Target, an SCP domain-containing protein: MRLSSILTLATAGMATAAPAELQQRPRGNFKAEMLAAHNFFRGQHGANPLSWKGNLASKAQDWADTCRWSHDSAGENLAAGTGLASWGSFVNLWGAERTKYNWADPGFSPDTGHFTQVVWKATQSFGCGWNTCRGGKGKASGVYVVCKYAPAGNYVGQFADNVGEQTEGEASDVWHK

Starting minibinder, 78 residues: MAKNKDGSRRASFVLRAPNAEVAEEIIKKWFPDVPNYTFDEETGRFYLLDEDGELVLDENGDPISPIDVDSSYDEDVR

In silico complex, binder last:
């Protein structure tokens, strides 16, 4: 028999969370925006649309729940921040790197590795999770978004085949809700 | 790669290399000022080290770990 929970406080202590922590997340449909924003950049670069996979999303959510600012595995994009108006704005952080990509010499660069994973042609599916994190050593701060991709992209030697030039729109375009 | 000093935005990704030799080539090309690095078999990652053998840290105090090695078989990586 499970006993009922009785919360009894002997003192009138007030525990209030800082209001800013509660207001940091976007309010839209997370899955829908992450899908639309990824497939926006992919469409402009000649990559097939990604499919959402529930098991990838579940693993991404488990990782986001740790708030660790660290990669769990290959085939991940991480972002953390405050004040973004939409979930797709996190994807725009990654996609906007394309203005730095060296199309004359395709390859890895520290400045473009999120973009190349977003548009990686061989990647077929992804899933994302998020949490609100307080920061601290080794921890994300603000809204923390984790996306996991399969097959993983950013494989050295395969950039030329997997990162297509932009065929639609302008390099400065971003996804809009 | 990601930076955060005031609660602003950070981003991070992982580069995949087929083996440790390719990973080392990338480290030498893109991190030429880093004197050393180590491979952590538990995480499958290279970590950048300074002249004293300590982890190179970013502005937030996090170790810089830019590359995973493909973990399907790693006997040549130590």
């Amino acid at each position: 028999m499970r006993l009922s929970s009785i919360l009894t406080l002997a003192t009138a202590g007030m525990a209030t969370a800082a209001p800013a922590e509660l207001q940091q997340r976007p309010r839209g449909n997370f899955k829908a925006e992450m899908l639309a924003a990824h497939n926006f950049f992919r469409g402009q670069h000649g990559a097939n649309p990604l499919s959402w996979k529930g098991n990838l999303a579940s693993k991404a959510q488990d990782w986001a729940d740790t708030c660790r600012w660290s990669h769990d595995s290959a085939g991940e994009n991480l972002a953390a921040g405050t004040g973004l108006a939409s979930w797709g704005s996190f994807v725009n952080l990654w996609g906007a790197e394309r203005t730095k990509y060296n199309w004359a010499d395709p390859g890895f660069s520290p400045d473009t590795g999120h973009f190349t994973q977003v548009v990686w042609k061989a990647t077929q599916s992804f899933g994302c999770g998020w949490n609100t994190c307080r920061g601290g050593k080794g921890k994300a701060s603000g809204v923390y978004v984790v996306c996991k991709y399969a097959p993983a992209g950013n494989y050295v030697g395969q950039f030329a085949d997997n990162v297509g030039e932009q065929t639609e729109g302008e390099a400065s375009d971003v996804w809009h809700k | 790669m990601a930076k955060n000093k005031d609660g602003s935005r950070r981003a991070s990704f992982v580069l995949r290399a087929p083996n440790a030799e390719v990973a080392e080539e990338i480290i030498k090309k893109w991190f030429p000022d880093v004197p050393n690095y180590t491979f952590d078999e538990e995480t499958g990652r290279f970590y950048l080290l300074d002249e004293d053998g300590e982890l190179v840290l970013d502005e937030n105090g996090d170790p810089i770990s830019p590359i995973d090695v493909d973990s399907s078989y790693d006997e040549d990586v130590r």

The site on the target includes a strand from Glu76 to Gly81, the helical residue His114, and loops bearing Trp69, His71, Phe108, Pro110 and Asn154 to Val156. All structures and binding effects here are computed, not measured. The starting design, which cannot be placed confidently on the target, serves as the current lead, and each step edits the lead.

## Step 1

Are methionine in place of Phe13, phenylalanine in place of Leu15 and glutamine in place of Ile26 expected to enhance or reduce affinity?

Prediction: neither. These binder positions lie in the first strand, a loop and the first helix. Neither design docks reliably, so the comparison is uncertain. The lead stays.

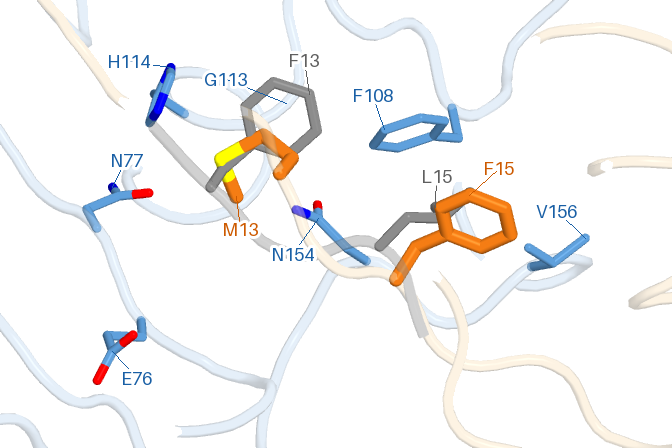
Methionine 13 and phenylalanine 15 near target Phe108 and His114, with old side chains gray, new ones orange and target residues blue. Dashes in these pictures mark polar contacts in a single prediction; a bond that most other predictions lack is treated as absent in the text.

## Step 2

Do valine in place of Arg10, serine in place of Phe13 and phenylalanine in place of Arg16 affect binding?

Prediction: they seem to weaken it. With no dependable pose, contacts cannot explain why. The edits are dropped.

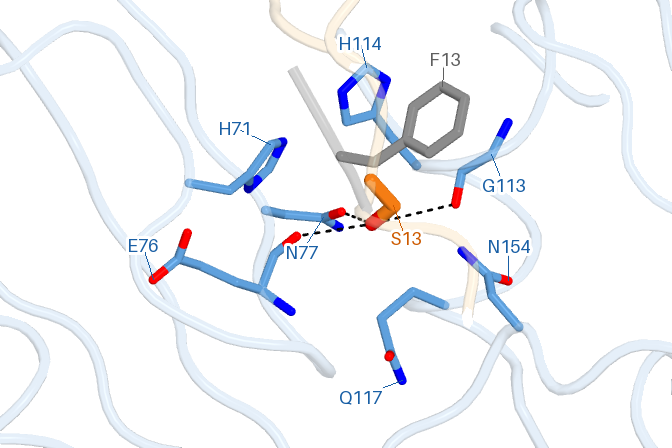
Serine in place of Phe13, with target His71 and His114.

## Step 3

Say we put lysine in place of Arg16. Gain, loss or no real change?

Prediction: no real change. The binder loop keeps its positive charge, and docking remains uncertain. Arginine stays.

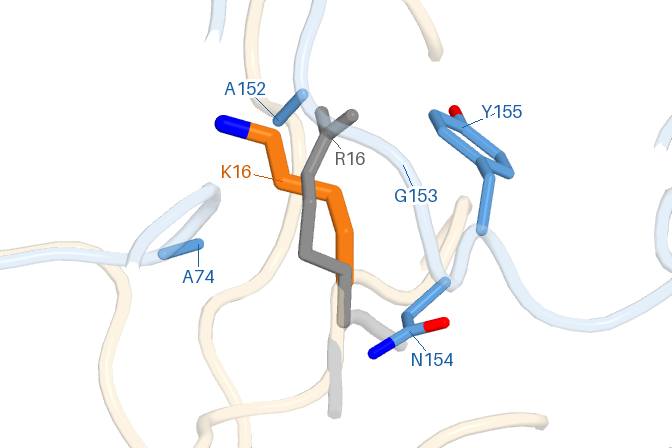
Lysine in place of Arg16, with target Ala74 and Tyr155.

## Step 4

Does the variant with leucine in place of Arg10 lose affinity?

Prediction: no, it gains affinity, and a credible pose appears. Leu10, in the first strand, rests against target Trp69 and forms a backbone hydrogen bond with target Ala80. A nonpolar side chain probably suits the tryptophan ring better than a long, charged one. This becomes the current lead.

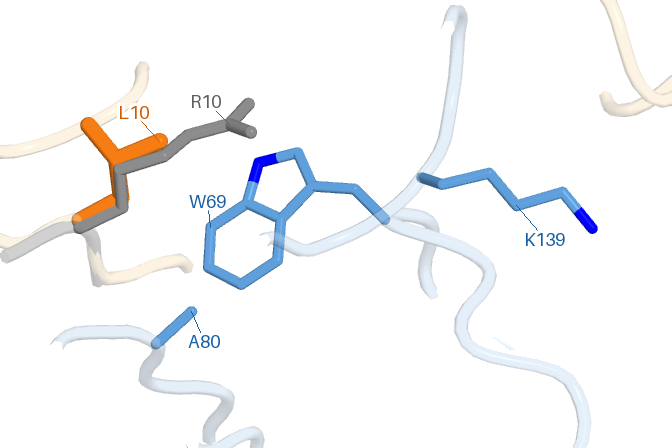
Leucine in place of Arg10, with target Trp69 and Ala80.

## Step 5

Does histidine in place of Phe13 compromise binding?

Prediction: yes. Both rings touch target Phe108, Pro110, Gly113 and His114. Histidine adds a hydrogen bond to the Pro110 backbone, but the pose shifts and position 13 loses its backbone bonds to target His71 and His114. The smaller, more polar ring may seat the strand less well. Phenylalanine stays.

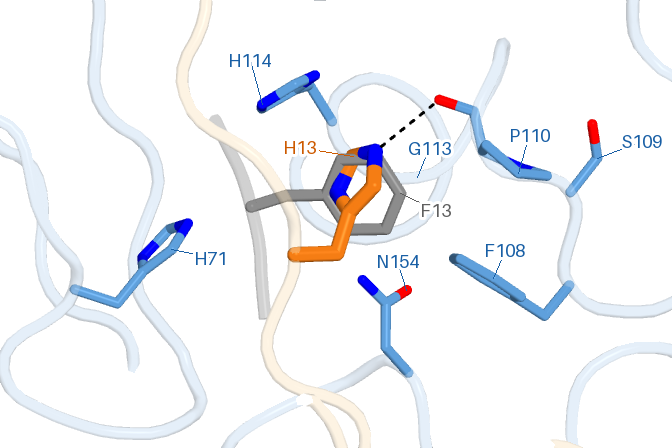
Histidine in place of Phe13, with target Phe108, Pro110 and His114.

## Step 6

Would serine in place of Ala2, asparagine in place of Asp70 and glutamate in place of Tyr73 make a stronger or weaker candidate?

Prediction: weaker, it seems. All three are loop edits, and position 2 has no steady contact either way. As the pose moves, position 70 loses target Trp69, while position 73 trades target Leu93, Glu97 and His114 for possible repulsion from target Asp111. None is kept.

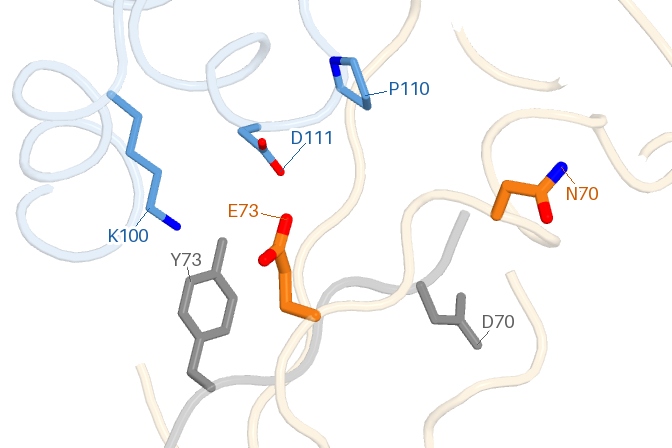
Glutamate 73 and asparagine 70, with target Lys100 and Asp111 and the old binder laid onto the new pose.

## Step 7

Should lysine in place of Ala2, valine in place of Leu15 and alanine in place of Asp70 enhance or reduce affinity?

Prediction: reduce it. Leu15 reaches target Phe108, Asn154, Val156 and Phe159, whereas the shorter valine reaches only the first two. Position 70 also swaps target Trp69 for Tyr155, so the cause is not isolated. The lead stands.

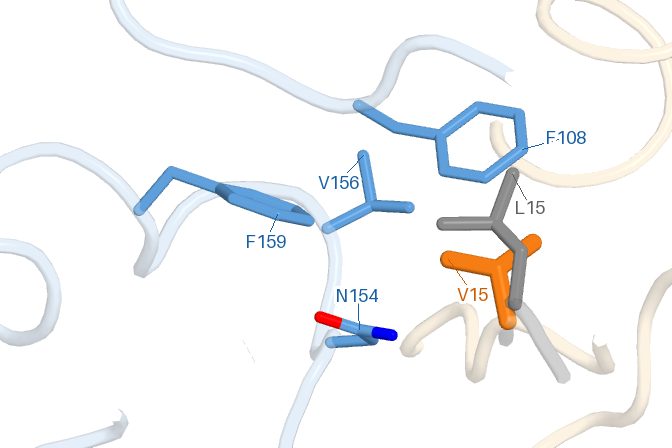
Valine in place of Leu15, with target Phe108, Val156 and Phe159.

## Step 8

Do serine in place of Ala2, tyrosine in place of Trp30 and aspartate in place of Glu59 affect binding?

Prediction: binding appears to weaken. Trp30, on the first helix, covers target Phe108, Ser109 and Pro110. Tyrosine bonds to the Phe108 backbone but loses Ser109, and Asp59 loses a bond to target Gly138. The pose shifts, costing binder Phe13 and Leu15 some packing. The edits are discarded.

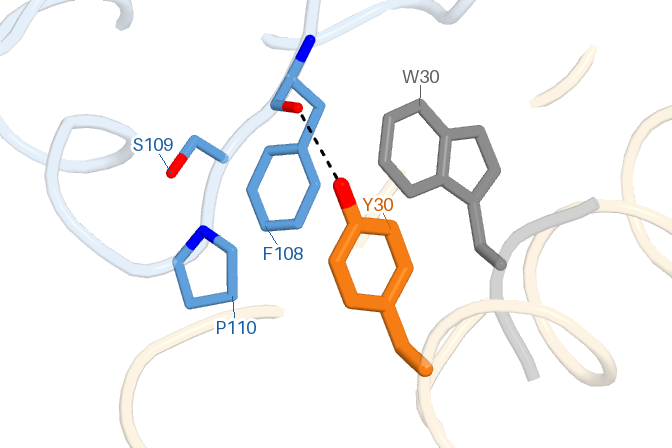
Tyrosine in place of Trp30, with target Phe108 to Pro110 and the old binder laid onto the new pose.

## Step 9

Suppose the only edit is glutamate in place of Tyr73. Gain, loss or no real change?

Prediction: loss. Tyrosine packs against target Leu93 and hydrogen-bonds to Glu97 and His114, while glutamate finds no steady partner and the binder shifts. This edit alone could therefore account for step 6. Tyrosine stays.

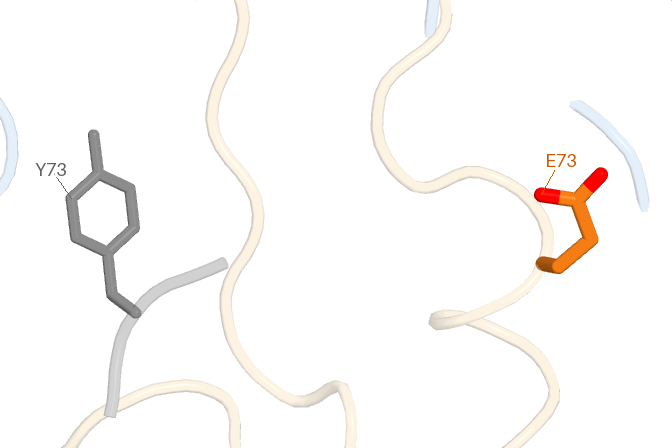
Glutamate in place of Tyr73, with the old binder laid onto the new pose and no target residue near enough to draw.

## Step 10

Does the variant with isoleucine in place of Pro18 lose affinity?

Prediction: yes, by a large margin, and it no longer docks reliably. Pro18 lies against target Tyr155. Isoleucine is also nonpolar, so proline's rigid ring probably matters for shaping this binder loop. Proline stays.

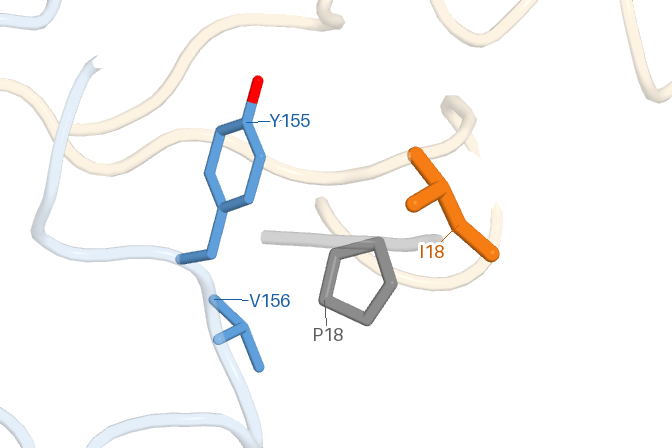
Isoleucine in place of Pro18, with target Tyr155 and Val156.

## Step 11

Do aspartate in place of Glu59, histidine in place of Asp70 and valine in place of Arg78 compromise binding?

Prediction: yes. In the lead, these loop residues meet target Lys137 and Gly138, Trp69, and Asn92 respectively. The variant has no trustworthy pose to show which change matters, and is set aside.

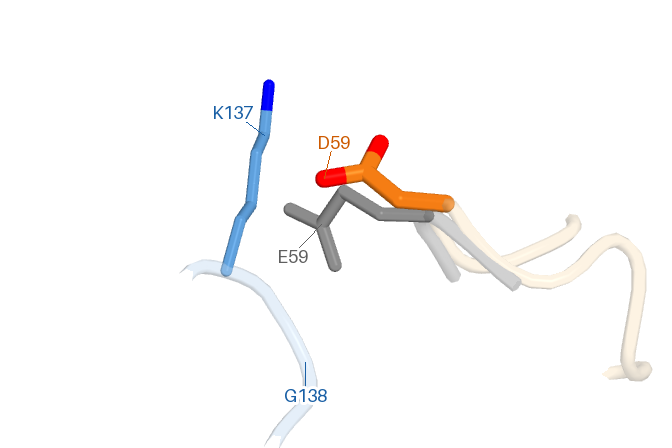
Aspartate in place of Glu59, with target Lys137 and Gly138.

## Step 12

Would glutamine in place of Arg16 make a stronger or weaker candidate?

Prediction: stronger, it seems. Glutamine keeps the packing against target Ala74 and Tyr155 and the backbone bonds with Asn154 and Val156, losing only a bond to Ala152. The contacts do not explain the gain, but a positive charge appears unnecessary here. This is now the current lead.

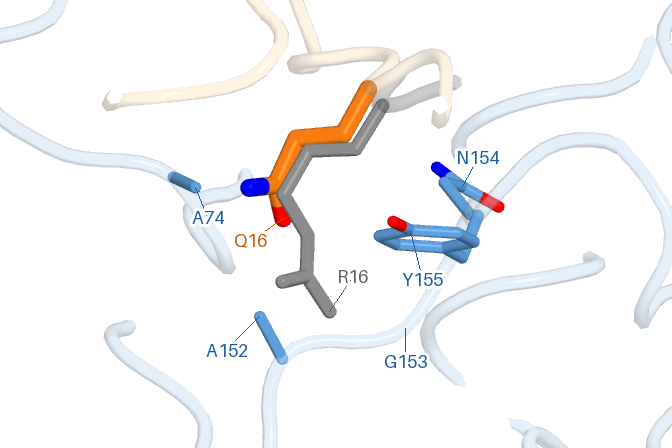
Glutamine in place of Arg16, with target Ala74, Asn154 and Tyr155.

## Step 13

Is valine in place of Ala17 expected to enhance or reduce affinity?

Prediction: reduce it. Ala17 only grazes target Tyr155 and Val156. Valine packs against Val156 but moves the pose, suggesting that this loop has little room for added bulk. Alanine stays.

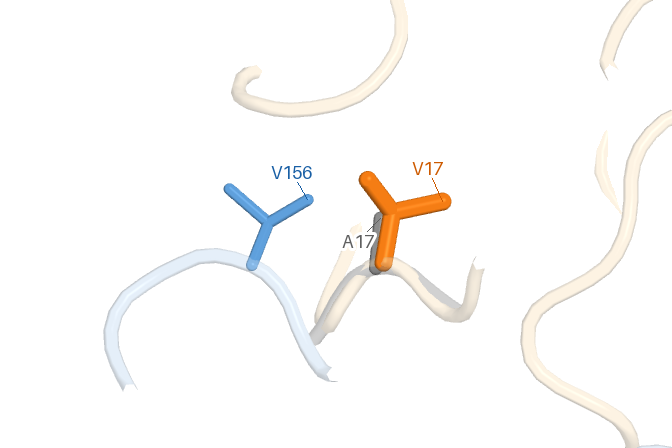
Valine in place of Ala17, with target Val156.

## Step 14

Do aspartate in place of Gly7, isoleucine in place of Ser8 and asparagine in place of Asp58 affect binding?

Prediction: they seem to improve it. Loop positions 7 and 8 previously just brushed the target. Both now hydrogen-bond to target Thr82, Ile8 through its backbone, which may extend the strand pairing. Asn58 remains peripheral. Credit cannot be divided, and all three enter the current lead.

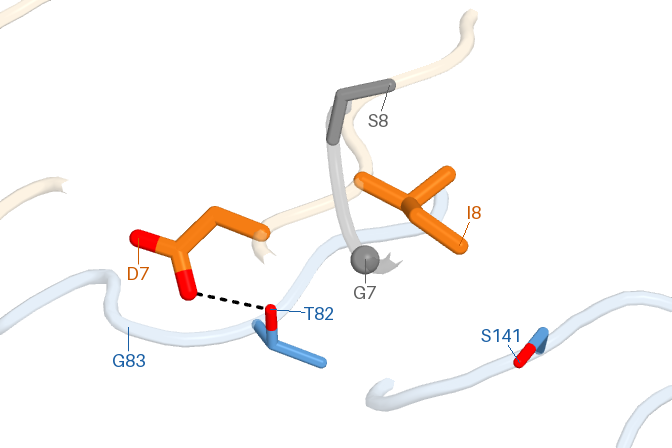
Isoleucine 8 and aspartate 7, with target Thr82 and Gly83.

## Step 15

Say we engineer tryptophan in place of Arg45. Gain, loss or no real change?

Prediction: a large loss. Arg45, in the third strand, skims target His71 to Ala74. Tryptophan packs against Ser73 and Ala74, but binder Asp62 and Ile67 lose their contacts. A bulky ring may fit this largely polar loop poorly. Arginine stays.

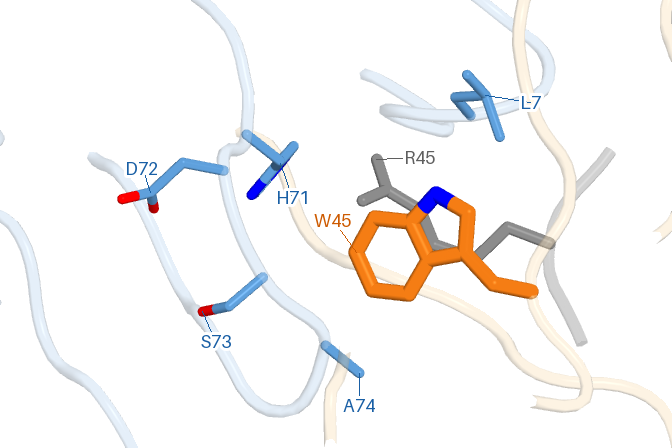
Tryptophan in place of Arg45, with target His71 to Ala74.

## Step 16

Does the variant with arginine in place of Glu59, isoleucine in place of Val69 and glycine in place of Glu75 lose affinity?

Prediction: yes. Arg59 still touches target Lys137, now pairing like charges, which may be unfavorable. Ile69 gains target Pro110 and position 75 stays free, but binder Trp30, Asn60 and Ile67 each lose a contact. The lead is unchanged.

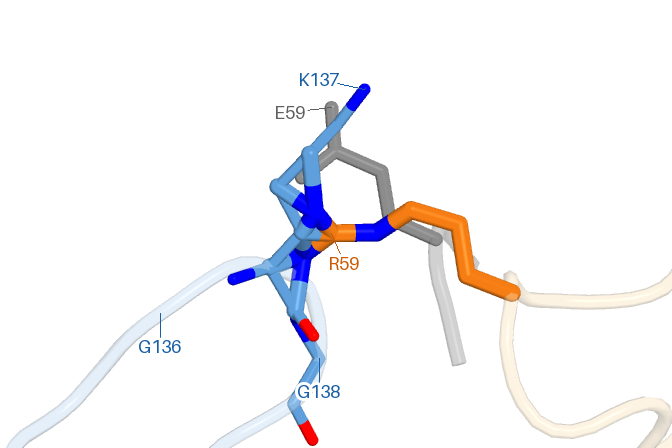
Arginine in place of Glu59, with target Lys137 and Gly138.

## Step 17

Do glutamate in place of Ile8, alanine in place of Leu10 and tyrosine in place of Phe13 compromise binding?

Prediction: no, they strengthen it. Glu8 bonds to target Thr82 through its side chain, and Ala10 retains leucine's contacts. Tyr13 keeps the ring packing and gains a bond to the target Pro110 backbone, though it loses one to His114. Binder Asp7 lets go of target Thr82, and binder Tyr73 of Leu93 and Glu97, so those contacts seem dispensable. The three edits pass together into the current lead.

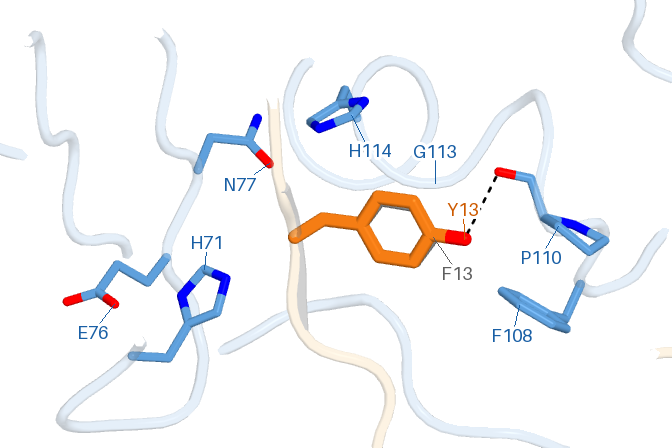
Tyrosine in place of Phe13, with target Phe108, Pro110 and His114.

## Step 18

Would tyrosine in place of Met1, histidine in place of Ala17 and glutamine in place of Glu59 make a stronger or weaker candidate?

Prediction: far weaker, with no reliable pose. Met1 had no steady contact, and Glu59 touched target Lys137. Crowding at position 17 would fit step 13, but no edit is isolated. None is kept.

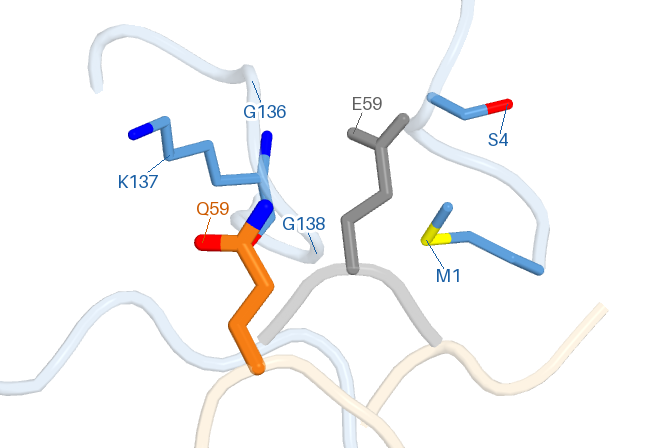
Glutamine in place of Glu59, with target Lys137 and the variant laid onto the earlier design's pose.

## What this target wants

The best design comes from step 17: MAKNKDDERAASYVLQAPNAEVAEEIIKKWFPDVPNYTFDEETGRFYLLDEDGELVLNENGDPISPIDVDSSYDEDVR

It carries Asp7, Glu8, Ala10, Tyr13, Gln16 and Asn58, has a confidently modelled interface, and is predicted to bind far better than the start.

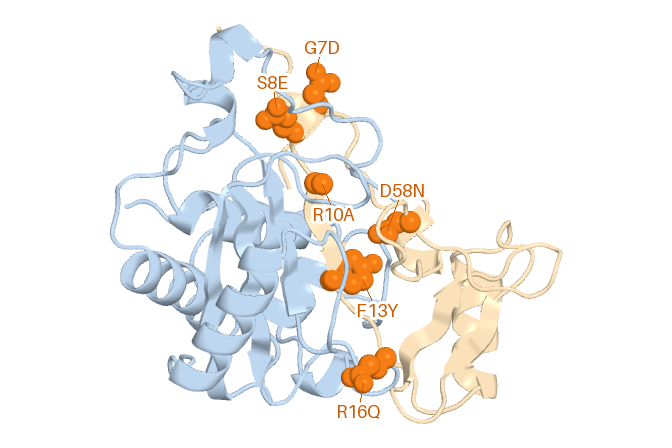
The final complex, with the target pale blue, the binder pale orange and side chains that differ from the start as orange spheres.

The predictions favor an interface carried by binder positions 8 to 18, with backbone bonds to target Ala80, Leu78, Asn154 and Val156. Position 8 suits a hydrogen-bond partner for target Thr82, and position 10 leucine or alanine against target Trp69. The nonpolar patch around target Phe108, Pro110 and Val156 takes tyrosine or phenylalanine at 13 and leucine at 15, backed by binder Ile26, Trp30 and Phe31. Neutral glutamine at 16, small alanine at 17 and rigid proline at 18 suit the surface around target Tyr155.

The predictions disfavor arginine at 10, histidine at 13, bulk at 17, isoleucine at 18, tryptophan at 45 and glutamate at 73. Replacing Glu59 or Asp70 also accompanies predicted losses, though always alongside other edits. An added contact tends not to help when it displaces those already in place.